# Nanobody replacements at a helical surface of arsenate reductase

A surface that mixes charged side chains with nonpolar ones poses a double problem: a binder must cover the hydrocarbon while supplying partners for the polar groups it takes out of water. Arsenate reductase from *Paraburkholderia* presented such a site to a nanobody (VHH). All structures and binding outcomes described here were computed rather than measured.

Target sequence: MITIYHNPRCSKSRAACELITTTYNSTNEATEIVEYLKHPLTVEQLKQLNAQLGCTVHEMIRDTEAEYKELQLSDLALTDTQLYEALANHPILLQRPIVVRNGRAVIGRPPENVAALFA

Starting nanobody: QVQLVESGGGLVQPGGSLRLSCAASGFTLDTPVMGWYRQAPGKQRELVARFYDDDLTNYADSVKGRFTISGDNAKNTVYLQMNSLKPEDTAVYYCNAIEFTGSGTLEAYYYWGQGTQVTVSS

Backbone model:
């Protein structure tokens, strides 16, 4: 199962979809698109996604969004739980695209990072 | 019904320039990925350029530095500026769009224009 956390307005997200369909998913493994802006992830789902990424919670957060500044998410005193709550309540903050395969995940920035899931 | 309409082809001398345009409509999912392919007589169709946005594009090696793709995702329009044209660039140029499902299984839907002839005569 290949899961893609997708924003169709994001060019890197669209590029990741193209690379999967044209290049990486040669065996036609089952796929699932998650439009996380319409169906926000819960804190529990975000924790699971972070474990699959193997990164800091900060690396999952888009610091270019207005909500990042408004919620003062650069504050190093914030706990991971507080950061997950911010992501769950403000899904625009989630970095995209994120692709998950066989319990491993990558952030497709650049989109070619997705290749690591098929190595 | 998705429609792609190409324009701007024609006859040009070597070293000349042409600008291709493709206007698309009828997409029901989200913003497509658009680009240009070409097919010379007796050859297979090949990718020329792909447009994702202003800072994310891709080119075939044979056209890098000579061709520039640009576009407007809000209008579903792409352009191909072709400079320093060579006889080898003679082909039918096809606008292409790929639309992806926004939820459920990832599926790609491919759409093609009718093609526009570019002829570079020596």

Numbering runs sequentially along each chain, and residues belong to the nanobody unless assigned to the target.

Initially, CDR1 lay against target P8 and R14. In CDR2, R50 and Y52 engaged target E18, while D53 and L56 met target S11. CDR3 placed F100 against the helix bearing target C17, E18 and T21, and L106 between that helix and the neighbouring strands. This design was the first reference, the running best on which each candidate was built and against which it was judged.

## D30F

The CDR1 replacement D30F was predicted to bind more tightly. Aspartate had touched target P8 while holding its negative charge near target E35. Phenylalanine kept the proline contact without the charge, and S103 gained contact with target E35. Relief of repulsion was a plausible explanation, and this candidate became the reference.

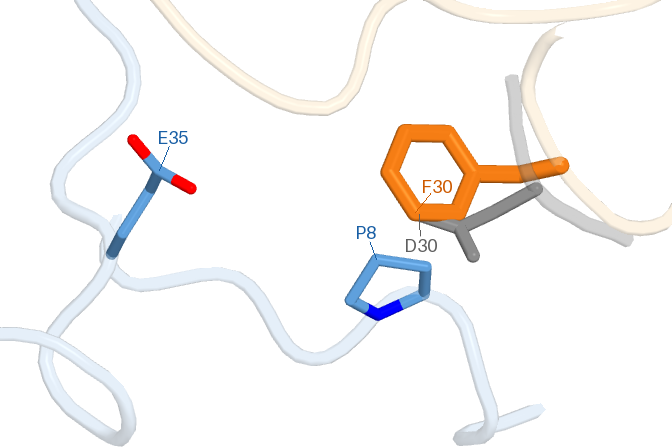
D30F near target P8 and E35, with the old side chain gray, the new one orange and target residues blue. Dashes in these pictures mark polar contacts in a single prediction; only those that persist from model to model count as bonds in the text.

## L56N+G102R

With L56N+G102R, predicted affinity fell. In CDR3, arginine formed a salt bridge with target E35, which glycine had only grazed, but also approached the positive target K38. In CDR2, asparagine kept leucine's contact with target S11 but lost target K12. Repulsion or lost packing may have outweighed the salt bridge, and neither replacement was kept.

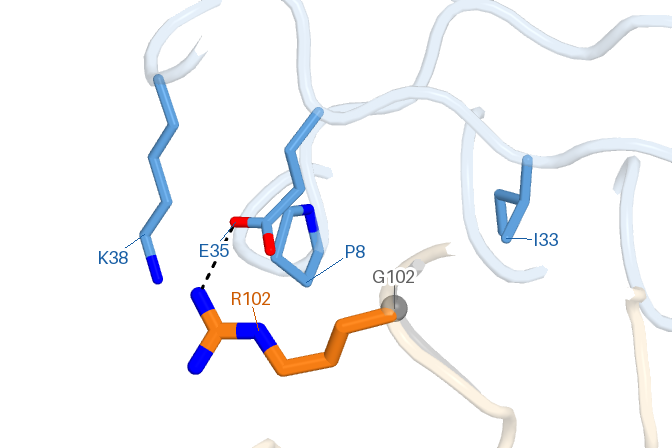
G102R with target P8, I33, E35 and K38.

## F30D+L106I

F30D+L106I gave a far poorer predicted binder and was discarded. No reliable complex emerged, so new contacts could not be assigned. Position 30 had reverted to the less favourable aspartate. Isoleucine branches closer to the backbone than leucine and might have fitted poorly among target I4, C17, I20 and I33, but its effect was not isolated.

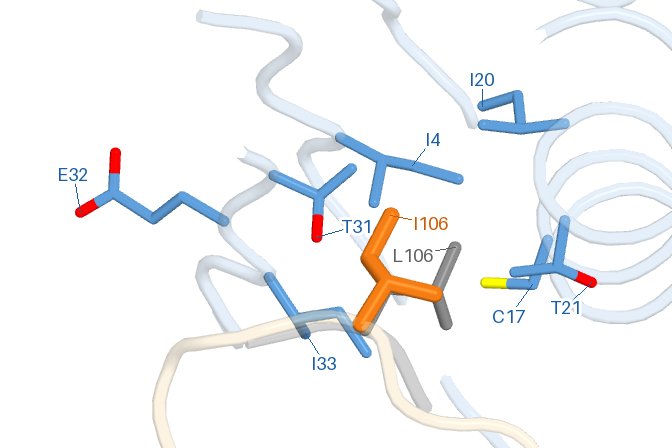
L106I amid target I4, C17, I20, T21 and I33.

## Y52F+S103G

The predicted effect of Y52F+S103G was strongly negative. Phenylalanine still lay against target R14, A15 and E18, but tyrosine's hydrogen bonds to target E18 and R14 were gone. Glycine gave up most of serine's contact with target E35, and other CDR3 contacts with the helix loosened. Either the missing tyrosine hydroxyl or a more flexible loop could have contributed. The reference stood.

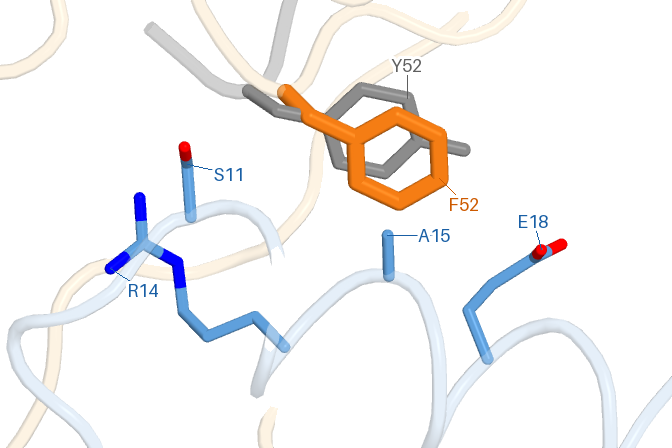
Y52F beside target S11, R14, A15 and E18.

## P32F+S103M

Predicted affinity rose with P32F+S103M. In CDR1, proline had made no lasting target contact; now both F32 and F30 formed backbone hydrogen bonds to target R14. Y52 and D53 gained contacts with target S11, although F30 left target P8 and L106 left target I4. M103, unlike serine, had no persistent partner. Removing proline may have let the backbone settle around the arginine, but credit belonged to the pair, and both entered the reference.

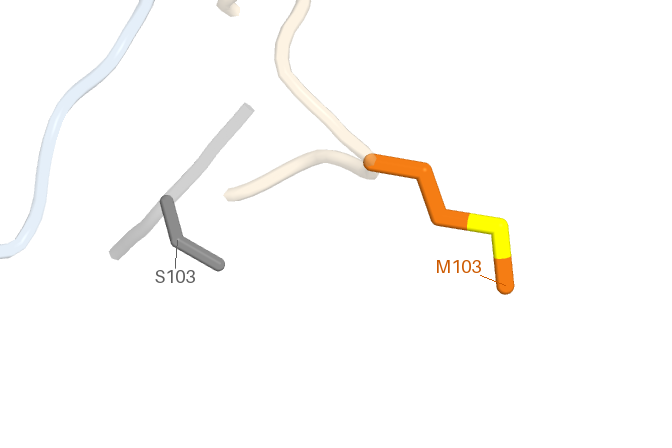
S103M, with the old binder laid onto the new pose and no target residue close enough to draw.

## F100L+L106F

F100L+L106F was expected to reduce affinity sharply, and the nanobody could not be placed with confidence. In the reference, F100 covered target C17 and E18, while L106 nestled among target C17, I20, T21 and I33. The swap preserved overall composition, suggesting that side-chain shape at one or both positions mattered beyond hydrophobicity. It was not retained.

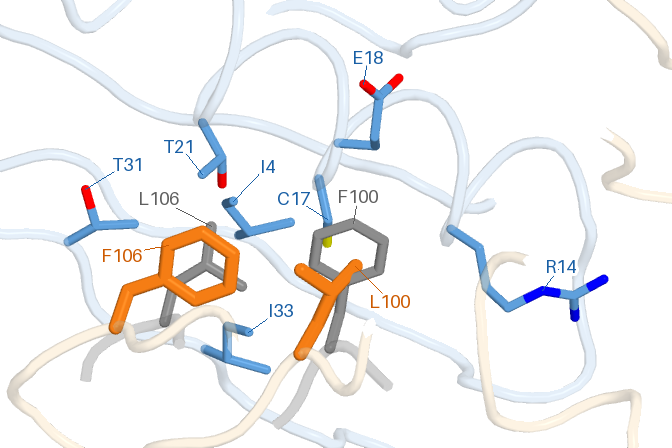
F100L and L106F with target I4, C17, E18, T21 and I33.

## T31M+V33T

The CDR1 candidate T31M+V33T was predicted to bind more weakly and was set aside. Methionine rested on target P8 and R9, which threonine had only brushed. At position 33, a hydrogen bond to target R14 replaced valine's packing, while F32 lost its backbone bond to that arginine. The new polar contact may have displaced a more useful one.

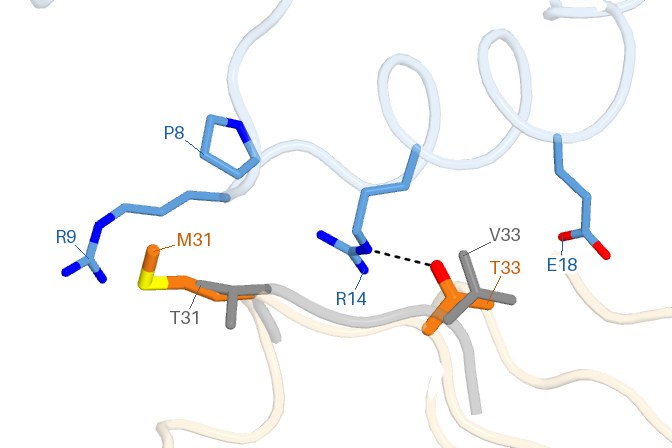
T31M and V33T with target P8, R9, R14 and E18.

## D53Y

D53Y had a negative predicted effect. Aspartate had sat against target S11 and hydrogen-bonded to it, whereas tyrosine made only glancing contact. D54 gained contact with that serine, but Y52 lost it, and L106 shifted from target C17 and I20 toward target T31. A short hydrogen-bond acceptor apparently suited this spot better than a bulky ring, and D53 stayed.

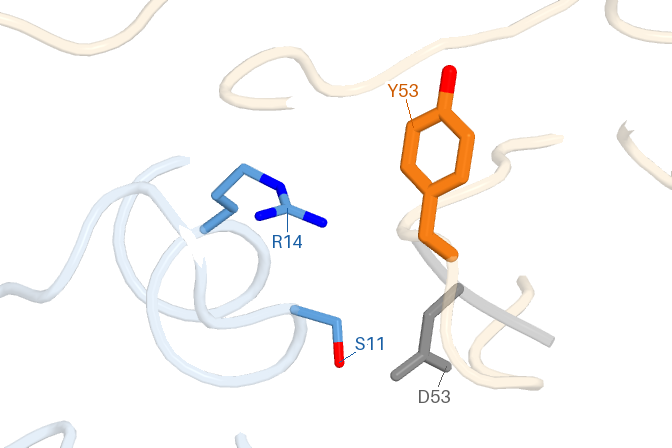
D53Y beside target S11 and R14.

## F32Y

F32Y left predicted affinity essentially unchanged. Both residues hydrogen-bonded to target R14 through the backbone, which probably explained why an added ring hydroxyl mattered so little. The reference kept phenylalanine.

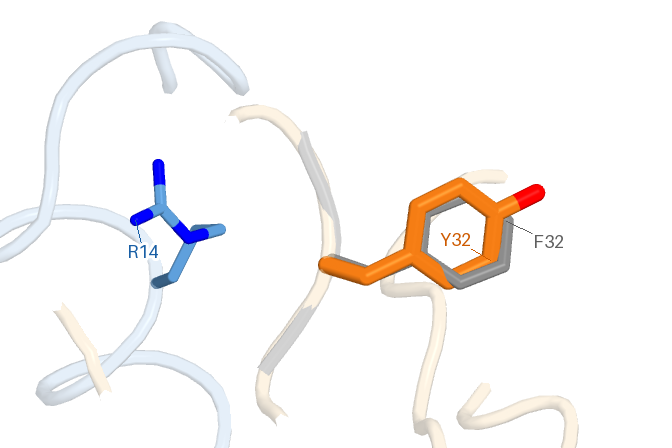
F32Y beside target R14.

## F30Y+L56S

Predicted affinity fell steeply with F30Y+L56S, and no dependable pose was obtained. F30 had made a backbone hydrogen bond to target R14, and L56 had covered target S11 and K12. Serine, like asparagine earlier, offered less nonpolar surface to the lysine's hydrocarbon stem, but the new hydroxyl at position 30 could also have been responsible. Both replacements were dropped.

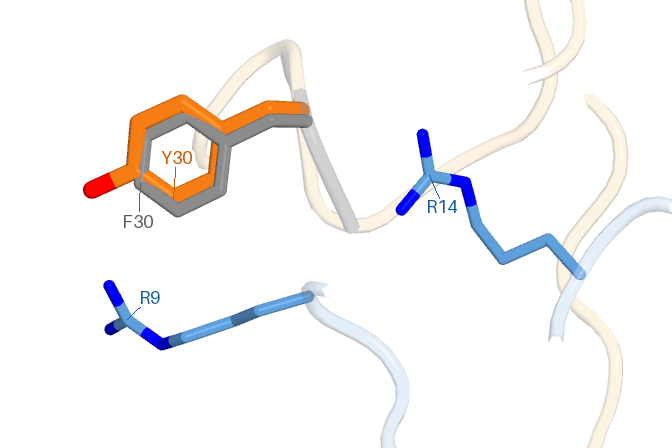
F30Y near target R9 and R14, with the variant laid onto the earlier design's pose.

## F100A

F100A alone produced a much poorer predicted binder, whose position on the target was uncertain. Alanine removed the ring that had covered target C17 and E18. A methyl group presumably could not fill that space, implying that F100 was an anchor against the helix. It remained in the reference.

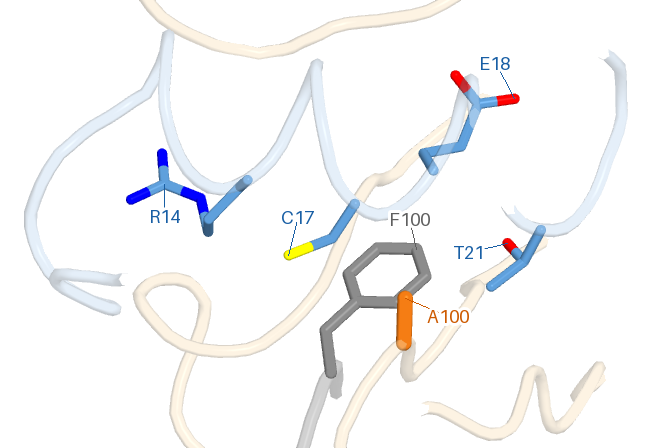
F100A facing target R14, C17, E18 and T21.

## I98V+T101S

The CDR3 pair I98V+T101S was expected to enhance affinity. Each side chain became one carbon smaller. Position 98 stayed in marginal contact with target E18, while position 101 still skimmed target I33 but no longer target E35. These small contact changes did not explain the gain. Both replacements were carried forward.

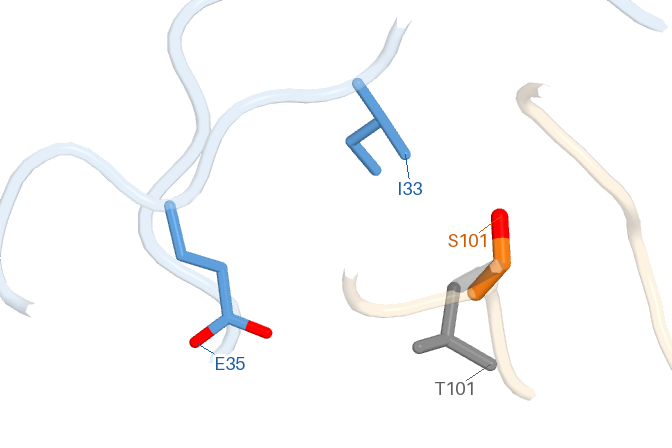
T101S near target I33 and E35.

## D53Y+E107T

D53Y+E107T was predicted to bind far more weakly and was rejected. Tyrosine again forfeited the hydrogen bond to target S11, and L106 again lost target I20. Position 107 in CDR3 had no stable target contact before or after. The penalty exceeded that of D53Y alone, but the reference had also changed, so the difference could not be assigned to E107T.

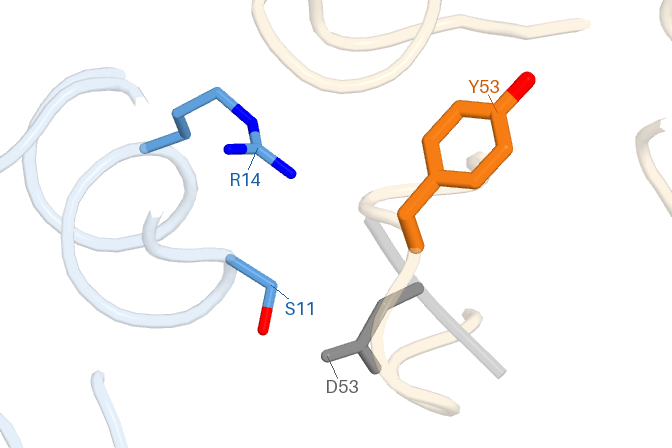
D53Y with target S11 and R14.

## Y52K+G102S

For Y52K+G102S, the predicted effect was strongly negative, with no trustworthy model of the complex. Lysine could in principle pair with target E18, but lacked the ring that had spread across target S11, A15 and E18. Serine may also have restricted the loop where glycine passed target I33 and E35. The reference was unchanged.

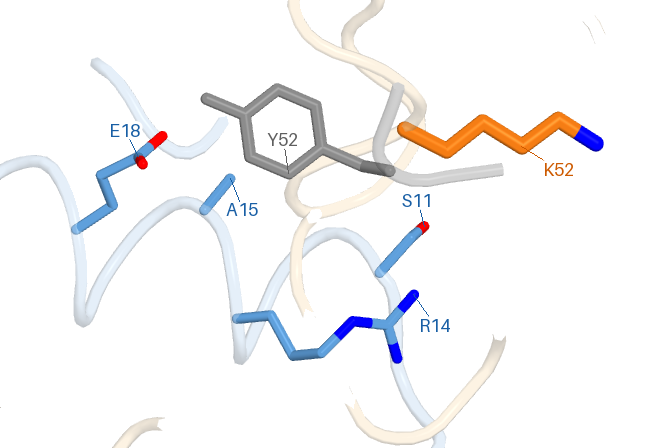
Y52K near target S11, R14, A15 and E18, with the variant laid onto the earlier design's pose.

## T105V

T105V in CDR3 was expected to reduce affinity greatly. Threonine had only lightly touched target T31 and I33. Valine, with a methyl in place of the hydroxyl, still brushed target T31, while Y52 lost contact with target S11. The contacts did not account for so large a penalty, though the hydroxyl might have supported the loop's conformation. Threonine was retained.

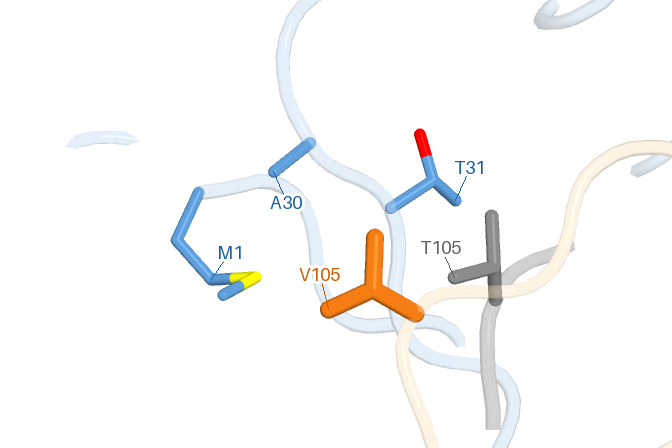
T105V near target M1, A30 and T31.

## D30F+P32F+I98V+T101S+S103M

The best design combined D30F+P32F+I98V+T101S+S103M. It was predicted to bind far more tightly than the starting nanobody, and its interface was modelled with confidence.

Final nanobody: QVQLVESGGGLVQPGGSLRLSCAASGFTLFTFVMGWYRQAPGKQRELVARFYDDDLTNYADSVKGRFTISGDNAKNTVYLQMNSLKPEDTAVYYCNAVEFSGMGTLEAYYYWGQGTQVTVSS

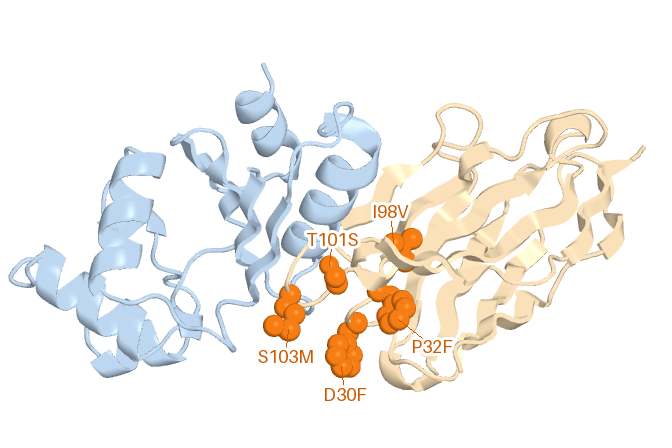
The final complex, with the target pale blue, the binder pale orange and side chains that differ from the start as orange spheres.

## What the target wanted from a binder

The predictions favoured a nonpolar CDR3 core: a phenyl ring at position 100 over target C17 and E18, and leucine at 106 among target C17, I20, T21 and I33, beside a backbone hydrogen bond from G104 to target I33. In CDR2, they favoured tyrosine at 52, joining R50 at target E18, aspartate at 53 for target S11, and leucine at 56 against target K12. Evidence for positions 52, 56 and 106 came only from paired replacements, and R50 and G104 were never varied.

In CDR1, the preferred arrangement offered backbone hydrogen bonds and V33 packing to target R14, with phenylalanine rather than aspartate at 30 and either phenylalanine or tyrosine at 32. At the rim, the smaller V98 and S101 were favoured together.

The clearest changes to avoid, by prediction, were removing the F100 ring, putting tyrosine at 53 and exchanging T105 for valine. Candidates that gained a salt bridge or hydrogen bond could still be poorer predicted binders when existing contacts were lost.